Mutating a minibinder against a Streptomyces acyl carrier protein

The target is an acyl carrier protein from Streptomyces: MTATYEDVYRLIQGTLTDTFQVPAQDVRPDAAISTLELDSLAVAELTVMLSEQLGVAVIEGAVTAETTLAEFAQQIESAATGQDSAGHLENR

The starting minibinder is: SSIEEEIERVKRIVIRYKRQNPNVSKERIREFLEEVAEQIAEKFGVEDTEELREIFEDILEEVFNQ

A model of the two together, with the target as the first chain:
């Protein structure tokens, strides 16, 4: 059940398009944050907005220019659950 | 678009960041501010970053209540 990841990803997507004016076609799970024309300040603001909406602590130092939106959503989901499992893709 | 507008944006973000992480250390916020100061200096062609760093230190003190 990955509804929590999907909820986080959808929130990221909506915030990027609504607040930061990122074209919707550029918001893909495999897109690196650096490709979205966001500077460090915009990335920090995005992180704070998501923290406020989801009630999670800000994830310090986890976001880099190479972080994809899927990785970002995964990090936020992990923080929200409080469970530290290495739950990447479960594919045998 | 101006450097003053960007500085105000930084201040608002730091306030919100600390609100969401009340236990965050002043040192952690200072590290963020130093990274941002370098990026702002580069963006606006600022050669002497001392004034910008002083402004950010004042913001840090204000947010942490001195």
């Amino acid at each position: 059940m990955t509804a929590t990841y999907e909820d986080v990803y959808r929130l990221i997507q909506g915030t990027l398009t609504d607040t930061f004016q990122v074209p919707a076609q550029d918001v893909r799970p495999d897109a690196a944050i650096s490709t979205l024309e966001l500077d460090s300040l915009a990335v920090a603001e995005l992180t704070v907005m998501l923290s406020e909406q989801l009630g999670v602590a800000v994830i310090e130092g986890a976001v880099t220019a190479e972080t994809t939106l899927a990785e970002f959503a995964q990090q936020i989901e992990s923080a929200a659950t409080g469970q530290d499992s290495a739950g990447h893709l479960e594919n045998r | 678009s101006s450097i003053e507008e960007e500085i105000e944006r930084v201040k608002r973000i730091v306030i919100r960041y600390k609100r969401q992480n009340p236990n965050v250390s002043k040192e952690r916020i200072r590290e963020f501010l130093e990274e941002v100061a370098e990026q702002i200096a580069e963006k606006f062609g600022v050669e002497d970053t001392e004034e910008l760093r002083e402004i950010f230190e004042d913001i840090l003190e204000e947010v942490f209540n001195q």

Every structure here, and every gain, loss or tie, is a computational estimate rather than a measurement.

What happens when the binder takes Glu6Lys in helix 1 and Arg28Met in helix 2? It ranks lower than the reference, the best design so far, which for now is the starting sequence. Lys6 still lies against the target's Leu41 and removes a negative charge near its Asp39. But Met28 gives up the salt bridge to target Glu60, and binder Asn21 leaves target Val58. Those losses may outweigh the eased repulsion.

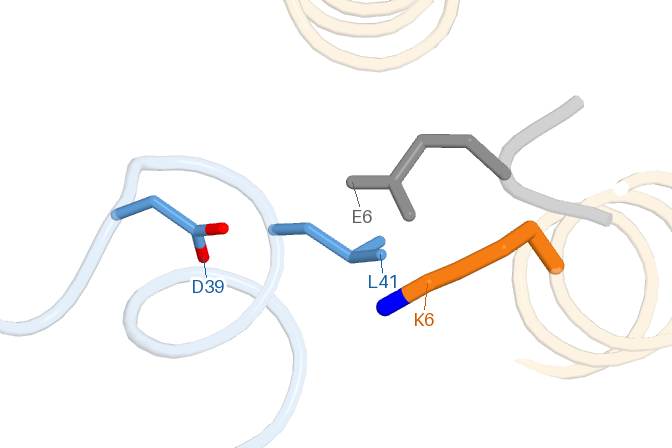
Glu6Lys near target Asp39 and Leu41, with the old side chain gray, the new one orange and target residues blue. Dashes in these pictures mark polar contacts in a single prediction; the text counts only contacts that most of the models share.

How does Ile13Met fare alongside Arg28Glu? The pair ranks far lower, and no reliable binding arrangement emerges. In the reference, Ile13 reaches from helix 1 to the target's Leu41, Ala44 and Glu45. Flexible methionine may fit there less snugly, while Glu28 would turn an attraction to target Glu60 into repulsion.

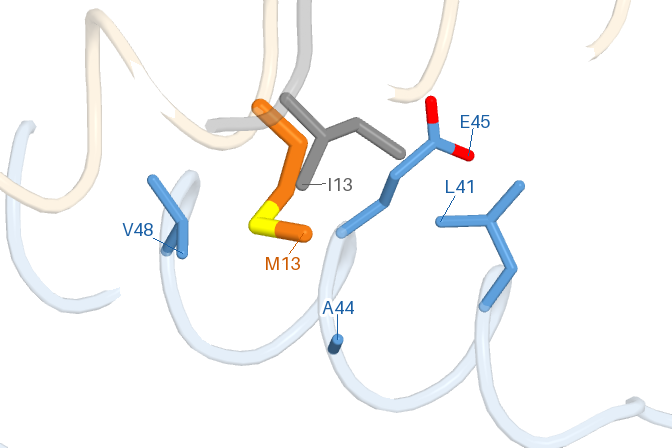
Ile13Met with target Leu41, Ala44, Glu45 and Val48.

What about Arg16Gln with Arg28Lys? This design ranks lower, and its placement is uncertain. Arg16, on helix 1, forms salt bridges with the target's Glu45 and Glu52 while resting on its Val48. Glutamine lacks the charge for those bridges, and lysine, though positive, has less reach than arginine. Either change could matter.

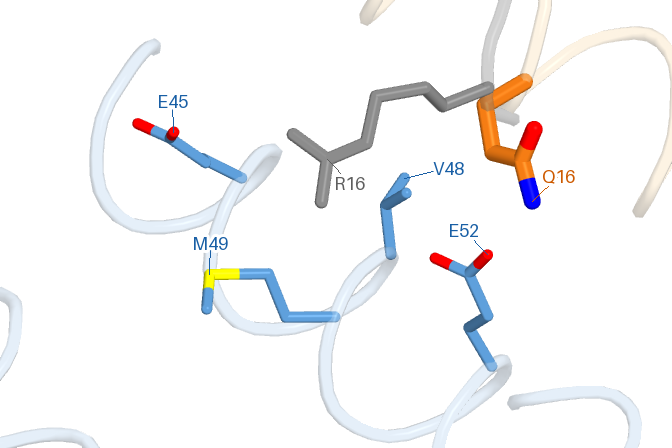
Arg16Gln beside target Glu45, Val48, Met49 and Glu52.

Where do the neighboring mutations Arg16Tyr and Tyr17Phe leave the design? Far lower, with no dependable model of the complex. Tyrosine cannot supply Arg16's charge, and phenylalanine removes the hydroxyl from a ring that lay against target Val48 and Val58. The two effects cannot be separated.

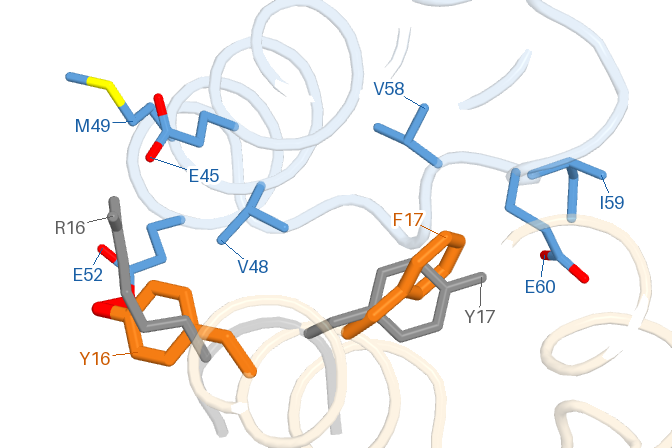
Arg16Tyr and Tyr17Phe with target Glu45, Val48, Glu52 and Val58.

Does Asn21Phe, in the loop, with Phe32Met, in helix 2, change the ranking? It lowers it, and the new contacts are unclear. In the reference, Asn21 touches target Val58 and Phe32 covers target Ala44. A ring may crowd the loop, or methionine may cover the small alanine less well.

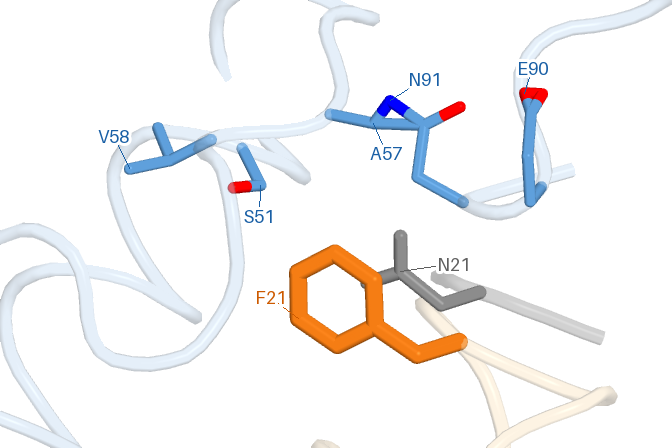
Asn21Phe near target Ser51, Ala57 and Val58.

What comes of Arg16Phe plus Asn21Met? The variant ranks lower and has no well-defined position on the target. Both mutations replace polar side chains with hydrophobic ones, and phenylalanine is plausibly a poor partner for the target's acidic Glu45 and Glu52.

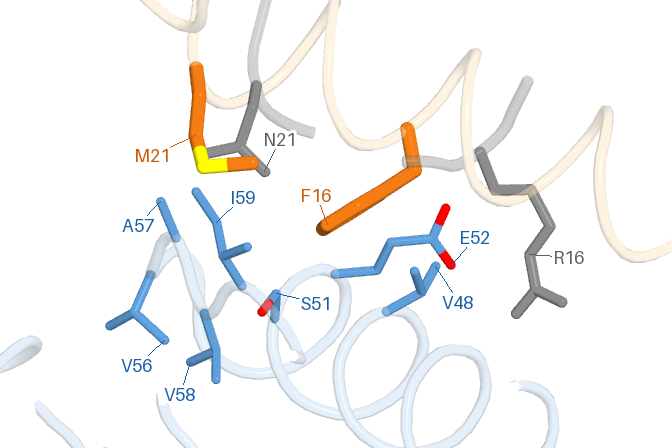
Arg16Phe and Asn21Met with target Val48, Ser51, Glu52 and Val58.

How do Asn21Ile and the helix 2 mutation Gln39Leu compare with the reference? They come out lower. Ile21 meets target Glu52 instead of Val58, and binder Tyr17 also loses that valine. Leu39 leans on target Ser40 but cannot make glutamine's hydrogen bond, suggesting that the serine prefers a polar partner.

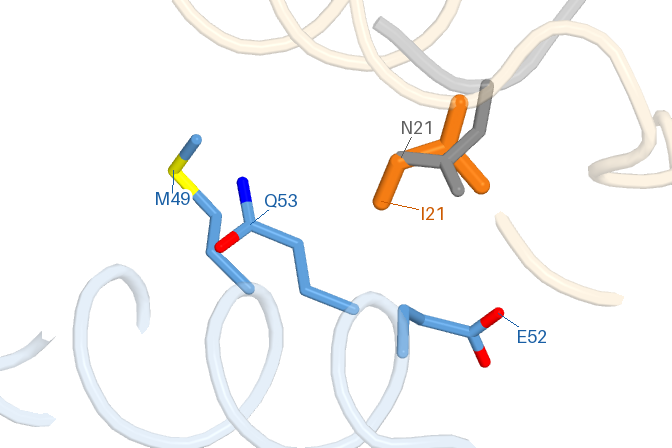
Asn21Ile near target Met49, Glu52 and Gln53, with the old binder laid onto the new pose.

And Glu6Asn together with Phe32Met? This round ranks far lower, without a trustworthy pose. Asn6 removes a negative charge near target Asp39, but the mutations also alter side chains that rested on target Leu41 and Ala44. Both designs containing Met32 have dropped, which hints that the ring matters, though neither isolates it.

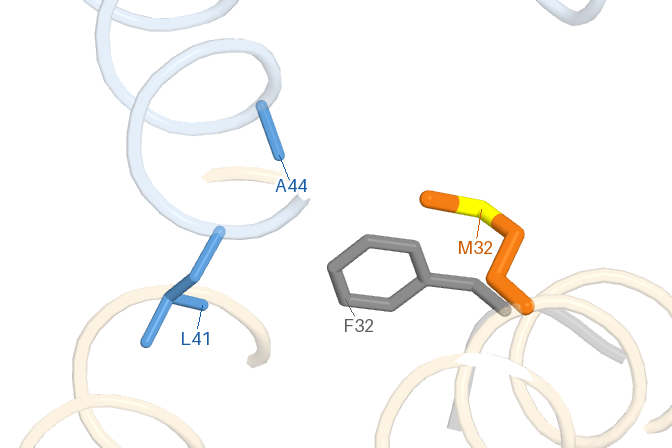
Phe32Met by target Leu41 and Ala44, with the variant laid onto the earlier design's pose.

What if Arg16Gln is paired with Gln39Asp? The design ranks about level, so the reference stays. Gln16 loses the salt bridges but remains on target Val48 and hydrogen-bonds to target Glu52. The binder's new Asp39 touches the target's Asp39 and hydrogen-bonds to the backbone and side chain of its Ser40. Binder Gln20 trades packing for a hydrogen bond to the backbone of target Val48. These bonds may offset the missing arginine.

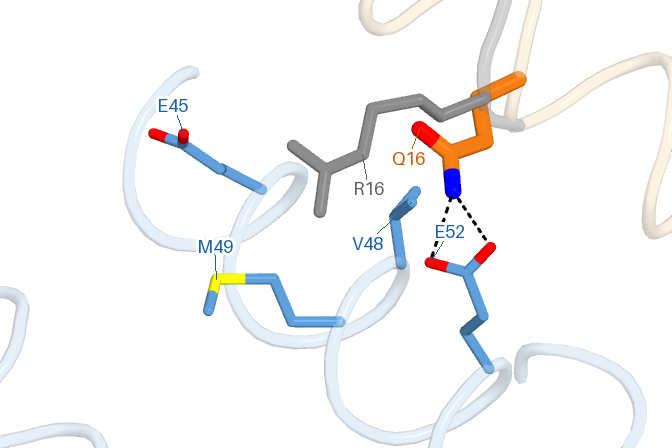
Arg16Gln among target Glu45, Val48, Met49 and Glu52.

What do Arg16Ile and Tyr17Asp do together? They send the design lower. Ile16 sits against target Val48 and Glu52, and the binder's Arg12 and Arg19 take over the salt bridges to target Glu45 and Glu52, respectively. Asp17, however, only grazes Val48. A short, charged side chain probably suits that hydrophobic surface poorly.

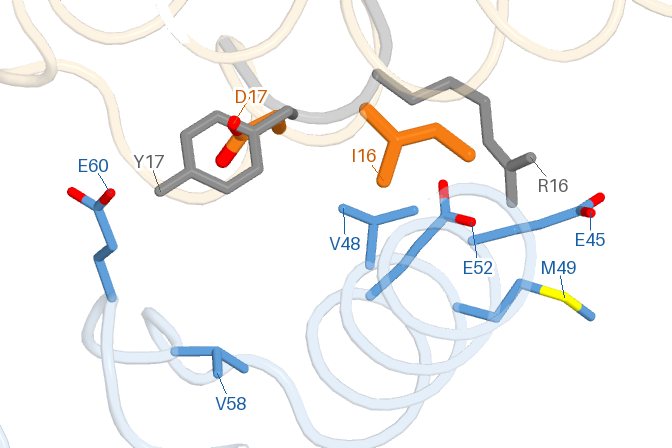
Arg16Ile and Tyr17Asp with target Glu45, Val48, Glu52 and Val58.

How does Arg16His do in the company of Asn21Met? It ranks lower, and the binder cannot be placed with confidence. Histidine is shorter than arginine and mostly uncharged at neutral pH, so it probably pairs less well with the target's glutamates. Methionine's share remains unknown.

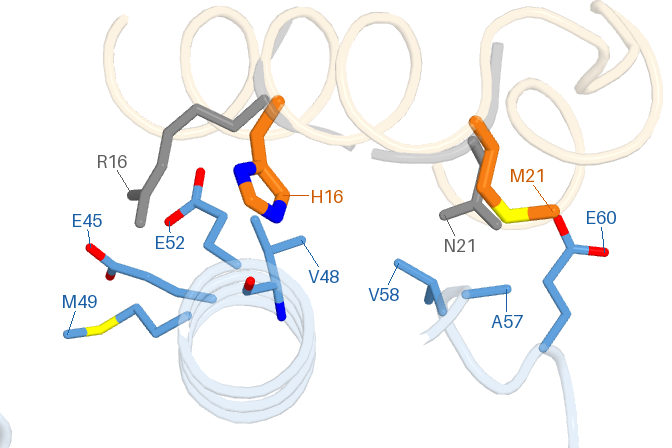
Arg16His and Asn21Met near target Glu45, Glu52 and Val58, with the variant laid onto the earlier design's pose.

What is the effect of Gln20Val, in helix 1, with Val24Ile, in the loop? The design ranks higher and becomes the reference, carrying both mutations forward. Val20 gives up a hydrogen bond to target Ser51 but still nestles against that serine and Glu52. Ile24, like the valine before it, only brushes target Glu60, and binder Tyr17 and Asn21 lose target Val58. The contacts do not readily explain the gain.

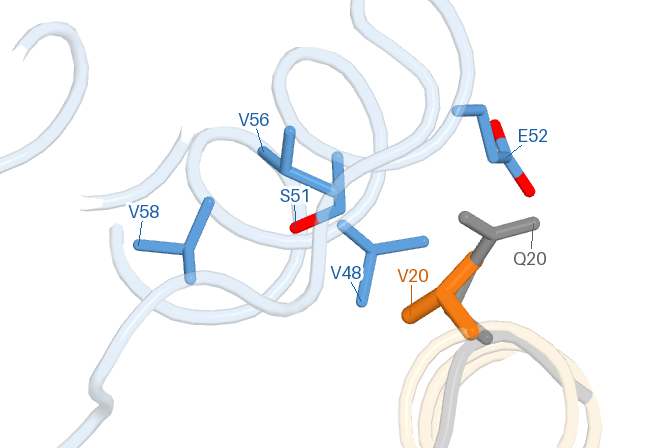
Gln20Val with target Val48, Ser51 and Glu52.

Where does the new reference go with Ile13Gly and Tyr17Trp? Far lower, with no settled pose. Glycine removes the side chain that covered target Leu41 and Glu45, and it tends to destabilize helices. Tryptophan may also be too bulky where Tyr17 now sits, against target Ala44, Val48 and Glu60.

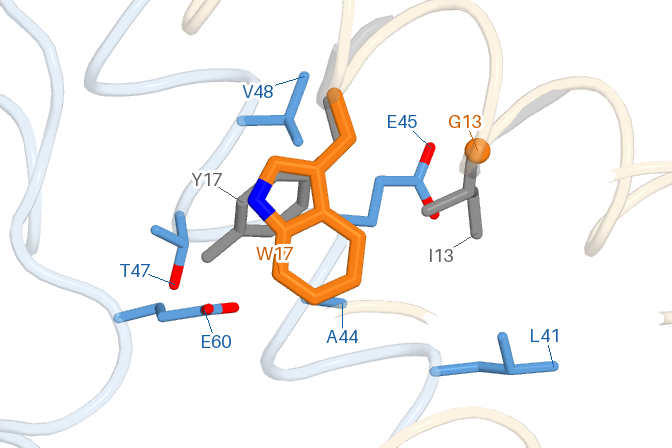
Ile13Gly and Tyr17Trp near target Leu41, Ala44, Glu45 and Val48, with the variant laid onto the earlier design's pose.

How does the design respond to Gln39Glu and Ile40Phe in helix 2? It ranks higher, and both mutations join the reference. Glu39 keeps the hydrogen bonds to the backbone and side chain of target Ser40 and adds packing there, despite the like charge of the target's nearby Asp39. Phe40 reaches target Leu41, whereas isoleucine had no lasting contact. Binder Phe32 also gains Ser40, and binder Glu6 is no longer close to target Asp39. Fuller coverage of this patch is a likely reason, though neither mutation can claim it alone.

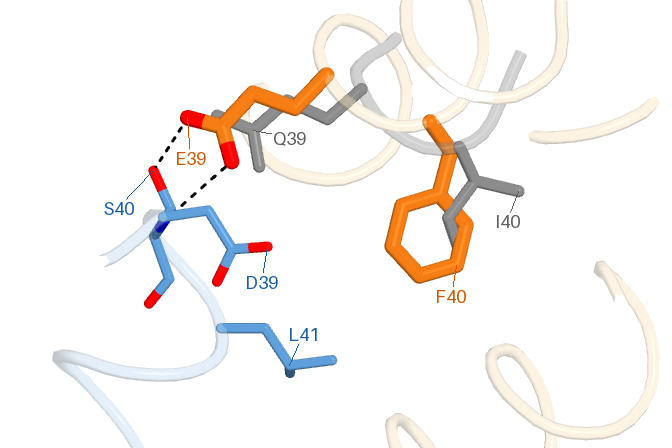
Gln39Glu and Ile40Phe with target Asp39, Ser40 and Leu41.

What follows from Ile13Val and Tyr17Ile? The pair ranks higher and is kept in the new reference. Val13 holds on to target Leu41 and Glu45 and adds Ala44. Ile17 only skims target Ala44 and Val48, where tyrosine pressed on Val48 and Glu60, but binder Val20 now reaches Val48. Smaller hydrophobic side chains may let helix 1 settle more closely against the target.

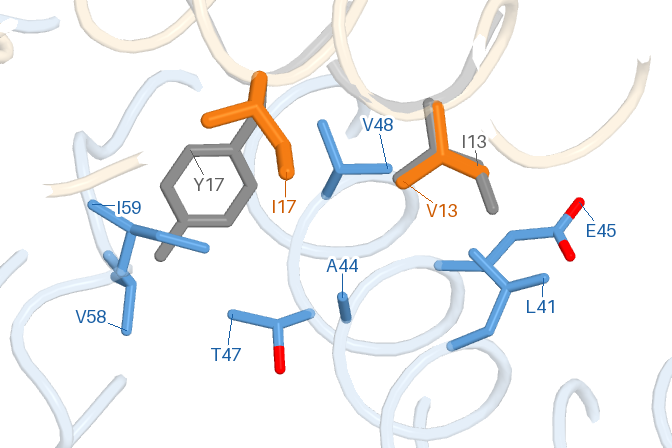
Ile13Val and Tyr17Ile with target Leu41, Ala44, Glu45 and Val48.

How do Arg9Met, in helix 1, and Val36Glu, in helix 2, turn out? They rank far lower. Met9 stays on target Leu41 but loses the salt bridge to Glu45. Glu36 gains a hydrogen bond to target Ser40, which valine scarcely reached, yet binder Phe32 and Glu39 stop packing on that serine, and Val13 leaves target Ala44. The new bond seems poor compensation for the lost charge pairing and fit.

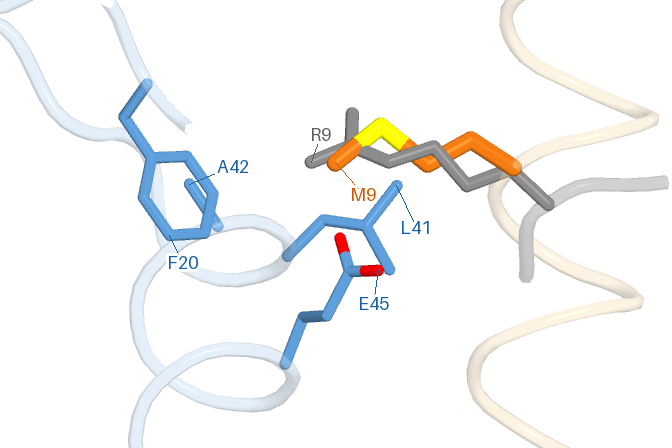
Arg9Met with target Phe20, Leu41, Ala42 and Glu45.

What results from Arg16Ile combined with Glu39Ala? The ranking falls far lower, and no convincing complex is predicted. Isoleucine cannot form salt bridges with target Glu45 and Glu52, and alanine's side chain cannot hydrogen-bond to target Ser40. Removing both polar anchors together probably costs too much.

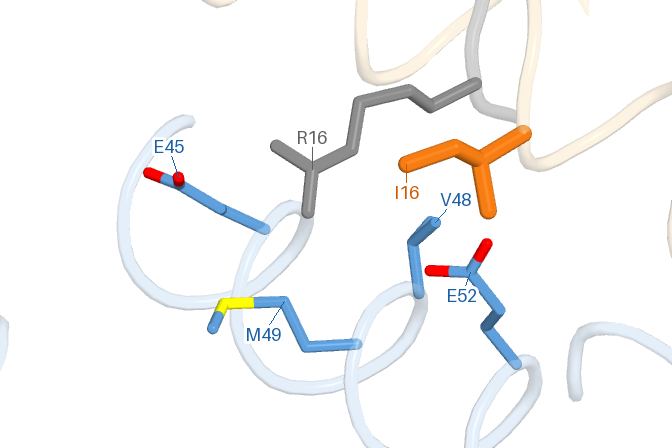
Arg16Ile beside target Glu45, Val48, Met49 and Glu52.

The best design overall carries Ile13Val, Tyr17Ile, Gln20Val, Val24Ile, Gln39Glu and Ile40Phe. It ranks far higher than the start, and its interface is predicted with confidence.

Its sequence is: SSIEEEIERVKRVVIRIKRVNPNISKERIREFLEEVAEEFAEKFGVEDTEELREIFEDILEEVFNQ

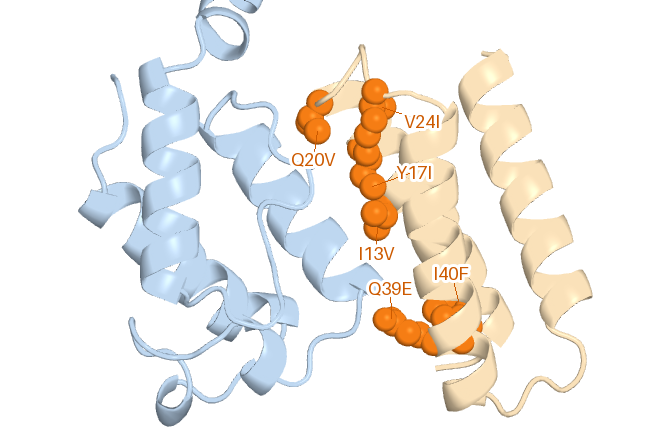
The whole final complex, with the target pale blue, the binder pale orange and side chains that differ from the start as orange spheres.

Against this target, the predictions favor a close hydrophobic fit flanked by polar anchors. On binder helix 1, compact Val10, Val13 and Val20 together cover target Leu41, Ala44 and Val48, while positive Arg9 and Arg16 pair with target Glu45, and Arg16 also with Glu52. On helix 2, aromatic Phe32 and Phe40 close around target Leu41, and position 39 suits a hydrogen-bond acceptor for target Ser40, even an acidic one.

Because the mutations came in pairs, lessons about single positions are inferences. The predictions disfavor glycine or methionine at binder position 13, methionine at 32, a nonpolar side chain at 39, and trading hydrophobic residues at 17 or 36 for acids. They also favor keeping the arginines at 9, 16 and 28 against this acidic surface: every design that replaces one ranks lower, except where Gln16 keeps a polar link to the target and comes with added hydrogen bonding to its Ser40.